The starting design was a nanobody (VHH) modelled against the Bacillus phosphocarrier protein HPr.

Target sequence: MRIEKNLIVTRKDGIYARPASEIVDGLKDYSCSVEFIFNDKKINAKSILQLMGLAVKRGAEIHVILDGEDADDALVFMQWFFK

Starting nanobody: EVQLVESGGGVVQPGRSLRLSCAASGFTSKLPFMHWVRQAPGKGLEWIGYILLPSYTEYNPSLKSLVTISRDDSTNTLYLQMNSLRAEDTAIYYCAKALPLDDPDPSSLNFGYWGKGTLVTVSS

Computed backbone of the complex, before any changes:
């Protein structure tokens, strides 16, 4: 199952140290692959170093690609993380 | 197939505490992100809260002093701890799973899968 979705980064710190560690902690138990695309960079959202290197600020739109049998569950996590 | 089963309901006296459980099965990785919701007799659904991460919970502001949500990933179980129960807390309590949506809003109560519920009756 492959899902693509655009999400707005609503966290006040963007995707910085604490939100990045929270994303990795939330995603590590899903078997699907999760990639973020921002400014023509594609990164592994399960890697804290790659997330922080993307330098996404609050209000930015990212493209999320999820691929695997639990991609829908991982998407629900991401949507509520950025509500 | 996801299966949600609530338990721990029953008759309790006012002022007492009760812990409800939601056992989840049919998942291959981790306990899905879920909510607690309740419905008092003759009233509409009321969202209680959710736990997204161990460090990230959100509660209905009107209930946040009365409830605590936790989970145990080793048993795939979601818990609702309720304290200082009142007669107005008499309700059927549900756990519910959110679906992928573009606009997540707990007040919409737009959940795709619900358990059967467990009845809590608070009476003197």

All structures and outcomes here are computed predictions, and experiments might show something different. Residues are numbered sequentially along each chain, without an antibody numbering scheme.

The nanobody sat on a largely helical face of HPr, surrounding the target's W80 with F33 and H35 from CDR1, Y50 and L52 from CDR2, and A98, P104 and P106 from CDR3. Around this core, binder E58, K97 and D102 formed salt bridges with target K83, D73 and K5, respectively. Each mutant was made from, and compared with, the best design so far, called the incumbent.

## Mutant 1: Y50M/D102T

Y50M in CDR2 and D102T in CDR3 left the modelled interface about the same, and neither was kept. Methionine lay against target W80 and K83 as tyrosine had. Threonine gave up the salt bridge to target K5 and only grazed Q79, suggesting that this bridge was dispensable here.

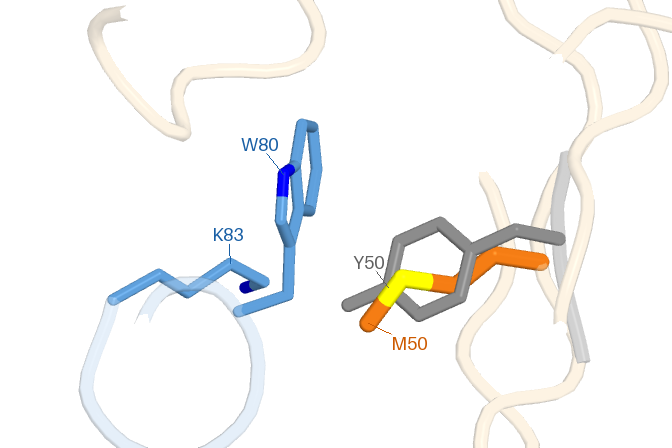
Y50M beside target W80 and K83, with the old side chain gray, the new one orange and target residues blue. In every panel, a dashed line is a polar contact in that particular model; some don't hold up in repeat predictions, and the text doesn't count them.

## Mutant 2: A98M/P100I

The modelled interface deteriorated with A98M/P100I, both in CDR3. Alanine had rested against target W80, and proline against D72, L75 and V76. The mutant could not be placed reliably, so crowding by methionine and loss of proline's rigidity were only possible explanations.

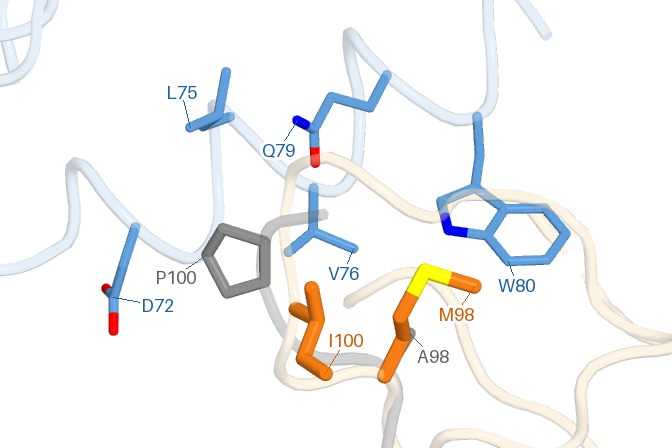
A98M and P100I laid onto the earlier design's pose, near target D72, L75, V76, Q79 and W80.

## Mutant 3: S29H/F33A

Two CDR1 mutations, S29H/F33A, improved the modelled interface and were carried forward. Serine had scarcely reached HPr, whereas histidine met target Y30, D70 and D73 and hydrogen-bonded to D73. Alanine kept phenylalanine's contact with target W80 but lost V76. Nearby, binder P32 gained target D73 and V76, and binder K30 gained a backbone hydrogen bond to target Y30. Removing the phenyl ring may have let the loop settle closer, though neither mutation was tested alone.

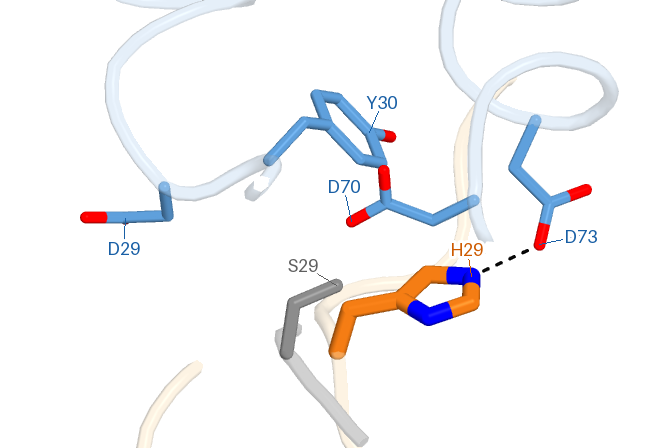
S29H among target D29, Y30, D70 and D73.

## Mutant 4: E58D/A98V

With E58D in CDR2 and A98V in CDR3, the modelled interface deteriorated. Aspartate kept the charge but was apparently too short for the salt bridge to target K83. Branched valine only skimmed target V76 and W80, losing alanine's closer fit to the tryptophan. The recently gained contacts from binder K30 to target Y30 and from binder P32 to target V76 also went.

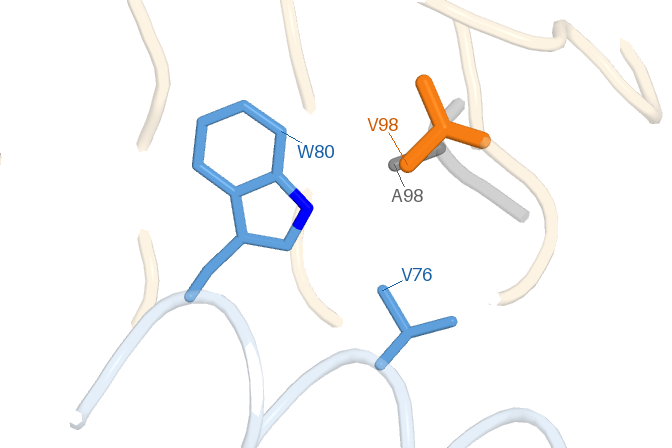
A98V next to target V76 and W80.

## Mutant 5: T28V/L101N

T28V in CDR1 and L101N in CDR3 improved the modelled interface, making this mutant the incumbent. Valine brushed target E69, where threonine had made no lasting contact. Position 101 kept its backbone hydrogen bond to target Q79, and neighbouring D102 on the binder added a hydrogen bond to the same glutamine. That bond may have outweighed binder P32's lost contact with target F77.

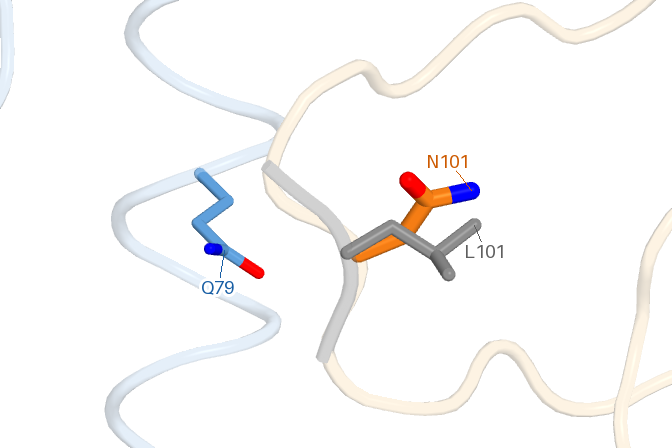
L101N alongside target Q79.

## Mutant 6: P32H/D102S

The modelled interface deteriorated sharply under P32H in CDR1 and D102S in CDR3. Histidine left proline's place against target D73 and V76 for G26, Y30 and F77. Serine lost both the salt bridge to target K5 and the hydrogen bond to Q79. Binder K30 and Y56 lost contacts too, so replacing the rigid proline may have disturbed how the loops sat.

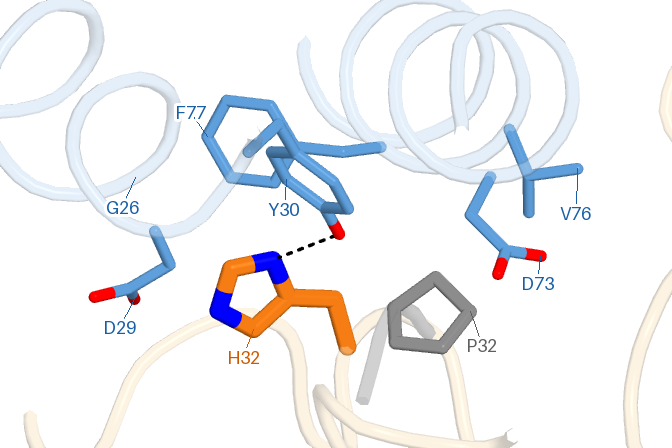
P32H with target G26, Y30, D73, V76 and F77.

## Mutant 7: L52V/E58T

In CDR2, L52V/E58T caused the modelled interface to deteriorate. Valine still reached leucine's aromatic partners, target F77, W80 and F81, but neutral threonine could not maintain the salt bridge to K83. New hydrogen bonds from binder Y50, Y56 and P104 came with losses at L53, Y56 and D102. Together with mutant 4, this suggested that position 58 needed both length and charge.

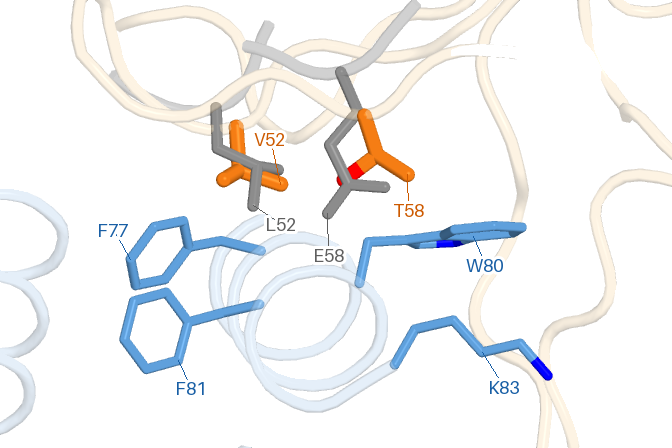
L52V and E58T facing target F77, W80, F81 and K83.

## Mutant 8: K30S/L52W

K30S in CDR1 with L52W in CDR2 brought a large deterioration in the modelled interface. Lysine had hydrogen-bonded to the backbone of target D25 and G26 and formed a salt bridge with D29, while leucine had fitted against F77, W80 and F81. No dependable placement emerged. Serine probably lacked the reach and charge, and tryptophan may have been too bulky.

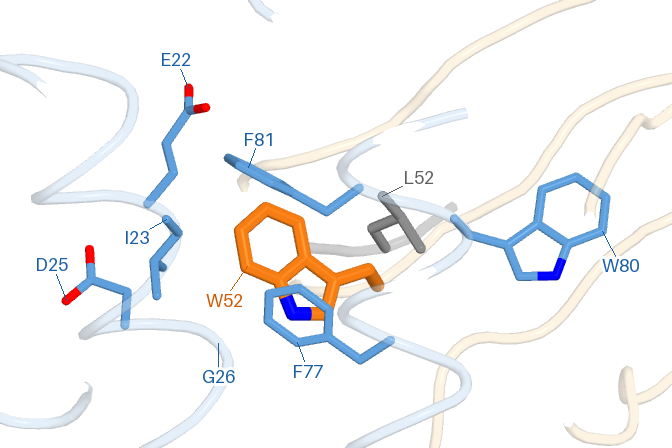
L52W near target E22, D25, G26, F77, W80 and F81.

## Mutant 9: N101Q/D105I

The modelled interface was essentially unchanged by N101Q/D105I in CDR3, so the incumbent stayed. Glutamine preserved the backbone hydrogen bond to target Q79, an interaction that needs no particular side chain. Position 105 remained at the fringe of target W80 whether charged or hydrophobic.

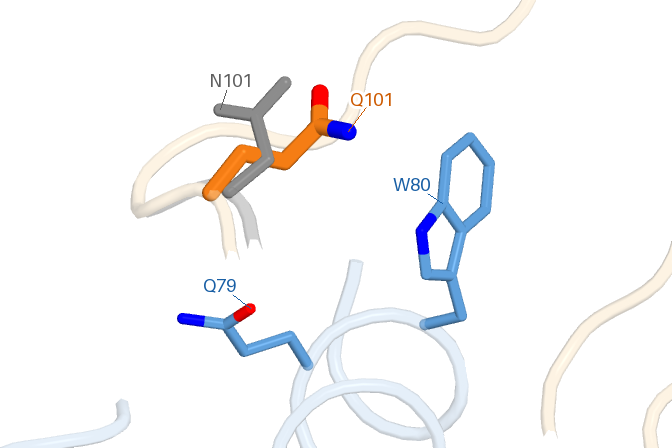
N101Q beside target Q79 and W80.

## Mutant 10: Y50E/A98I

Combining Y50E in CDR2 with A98I in CDR3 made the modelled interface deteriorate severely. Both original residues had touched target W80, and tyrosine also met K83. The mutant's position was uncertain, but a carboxylate is costly to bury beside an aromatic ring, and isoleucine may have lacked room at 98.

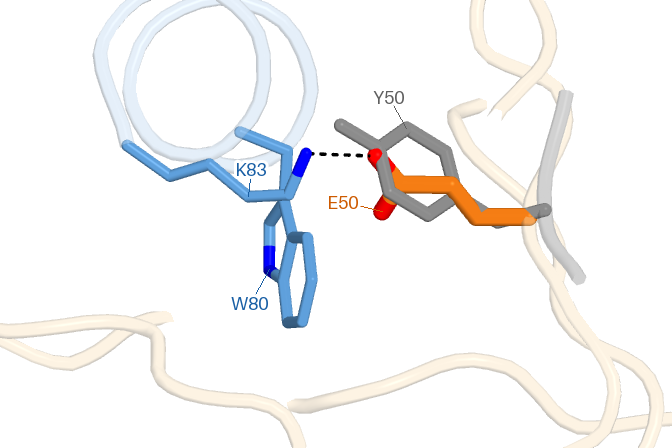
Y50E with target W80 and K83.

## Mutant 11: K30R/D105T

After K30R in CDR1 and D105T in CDR3, the modelled interface deteriorated greatly. Despite its positive charge, arginine merely rested against target G26, losing lysine's hydrogen bonds to the D25 and G26 backbone and its salt bridge with D29. Position 105 stayed marginal to target W80. The likelier cause was therefore arginine's broad, flat tip failing to fit where lysine's compact amine had.

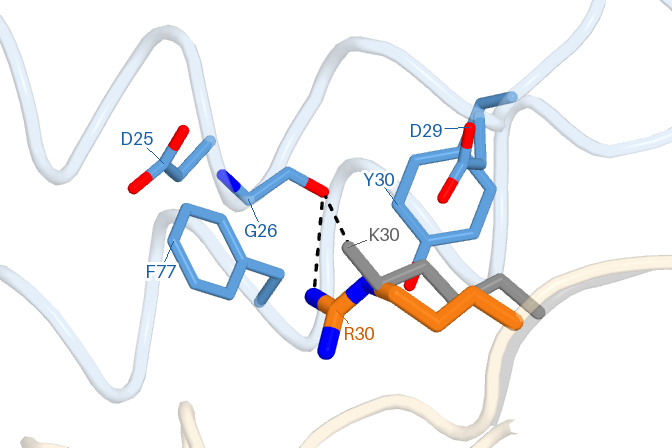
K30R among target D25, G26, D29, Y30 and F77.

## Mutant 12: H29Y/P104V

H29Y in CDR1 and P104V in CDR3 led the modelled interface to deteriorate. Tyrosine kept histidine's contact with target D70, added S31 and hydrogen-bonded to E69. Valine retained proline's partners, target Q79, W80 and K83. The contacts explained the result poorly, although binder D102's lost hydrogen bond to target Q79 might reflect a less constrained CDR3.

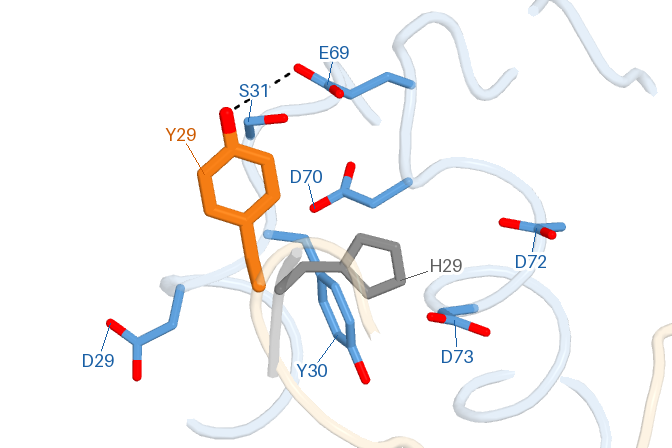
H29Y near target Y30, S31, E69 and D70.

## Mutant 13: A33F/P104M

The modelled interface deteriorated steeply with A33F in CDR1 and P104M in CDR3. The restored phenylalanine regained target V76, but binder K30 lost its hold on target D25 and Y30, and binder H29 shifted from target D70 to D29. Methionine touched the same residues as proline. As in mutant 3, bulk at 33 seemed to unseat CDR1, though losing the proline could also have mattered.

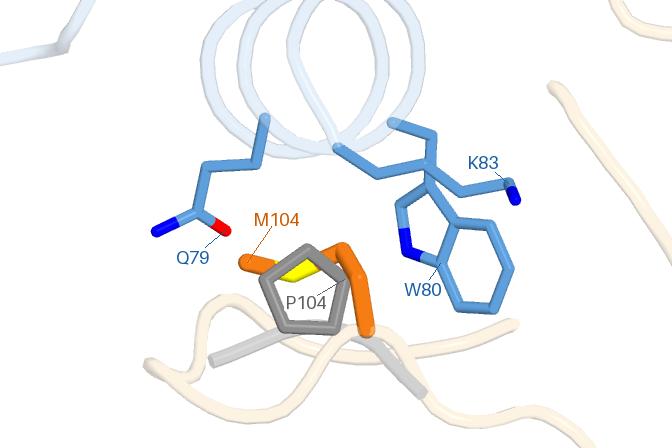
P104M against target Q79, W80 and K83.

## Mutant 14: Y50N/A98S

With Y50N in CDR2 and A98S in CDR3, the modelled interface improved, and both entered the incumbent. Serine stayed against target W80, as alanine had, and added a hydrogen bond to it. Asparagine largely gave up tyrosine's contacts with target W80 and K83. A small hydroxyl partnering the tryptophan plausibly supplied the gain, but the two mutations were not separated.

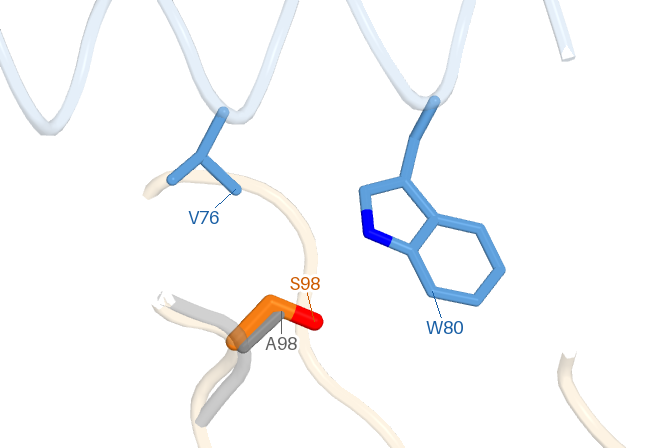
A98S beside target V76 and W80.

## Mutant 15: H35I/F111M

A large deterioration of the modelled interface followed H35I in CDR1 and F111M in CDR3. Both original rings had bordered target W80. The mutant had no trustworthy placement, perhaps because aliphatic side chains could not reproduce the flat surfaces enclosing the tryptophan.

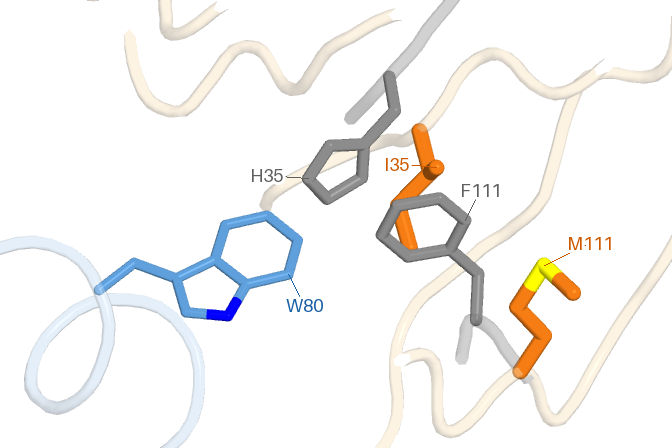
H35I and F111M around target W80.

## Mutant 16: S98R/N101I

The CDR3 pair S98R/N101I made the modelled interface deteriorate badly, leaving the binding geometry unresolved. Serine had hydrogen-bonded to target W80, and the backbone of 101 to target Q79. Since leucine, asparagine and glutamine had all supported the latter bond, an oversized arginine at 98 was the stronger suspect.

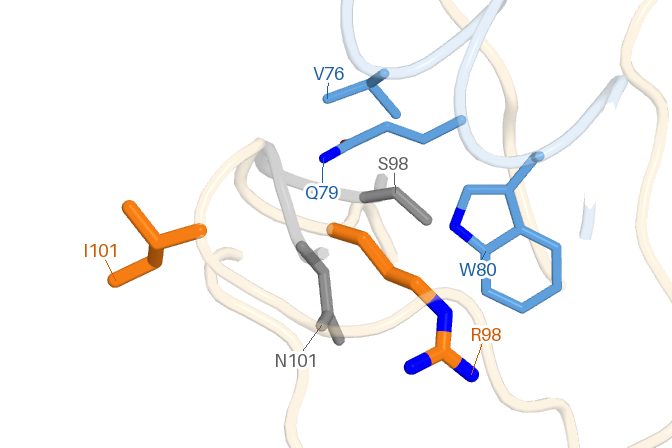
S98R and N101I near target V76, Q79 and W80.

## Mutant 17: L53E/D102G

Under L53E in CDR2 and D102G in CDR3, the modelled interface deteriorated heavily. Leucine had lain against target E22, D25 and F77, while aspartate had engaged K5 and Q79. The new contacts could not be established. Glutamate may have been repelled by the target's acidic pair, and glycine may have loosened CDR3.

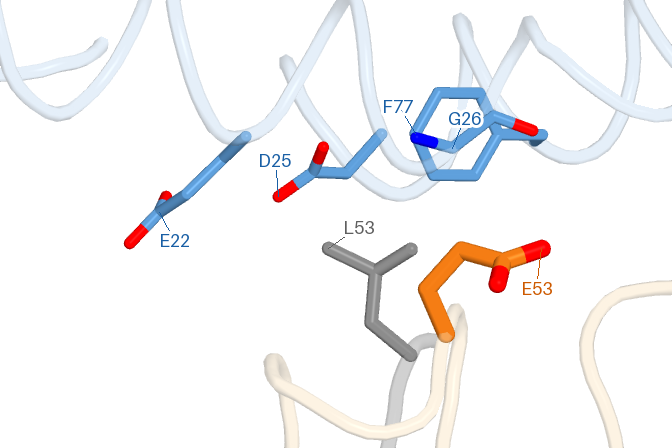
L53E facing target E22, D25, G26 and F77.

## Mutant 18: H29S/N101Y

The modelled interface deteriorated with H29S in CDR1 and N101Y in CDR3, and the incumbent stayed. Serine hydrogen-bonded to target D70, as histidine did by this stage, and also touched Y30. Tyrosine kept the backbone bond to target Q79. Binder D102 lost its own bond to that glutamine, but mutant 9 had tolerated the same loss, so it was an incomplete explanation.

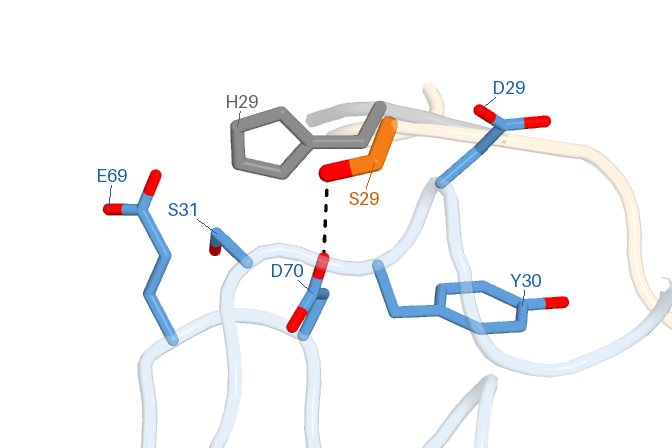
H29S among target D29, Y30, S31, E69 and D70.

## The resulting design

Mutant 14 was the best overall. It carried T28V/S29H/F33A/Y50N/A98S/L101N, and its modelled interface was confidently predicted and greatly improved over the start.

Final nanobody: EVQLVESGGGVVQPGRSLRLSCAASGFVHKLPAMHWVRQAPGKGLEWIGNILLPSYTEYNPSLKSLVTISRDDSTNTLYLQMNSLRAEDTAIYYCAKSLPNDDPDPSSLNFGYWGKGTLVTVSS

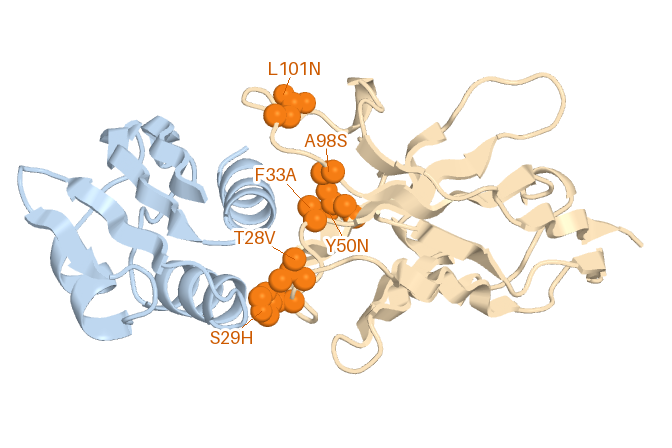
The whole final complex, with HPr pale blue, the nanobody pale orange and side chains that differ from the start as orange spheres.

## What HPr wants from a binder

The predictions favored a close enclosure of target W80: rings at binder 35 and 111, prolines at 104 and 106, and small residues at 33 and 98, with serine at 98 offering a hydrogen bond. Binder L52 and L53 covered the adjoining surface around target F77, while binder P32 and P100 covered target V76.

At the rim, they favored lysine at binder 30 for the target's D29 and the backbone of D25 and G26, glutamate at 58 for target K83, and histidine at 29 near target D70. The best design also retained the salt bridges from binder K97 and D102 to target D73 and K5. Binder positions 50, 101 and 105 allowed some variety.

Because mutations came in pairs, these single-position preferences remain inferences. The predictions argued against bulk at binder 33, 52 or 98, new acidic residues at 50 or 53, replacing the prolines at 32, 100 or 104, and assuming that a matching charge, as in K30R or E58D, would preserve a contact.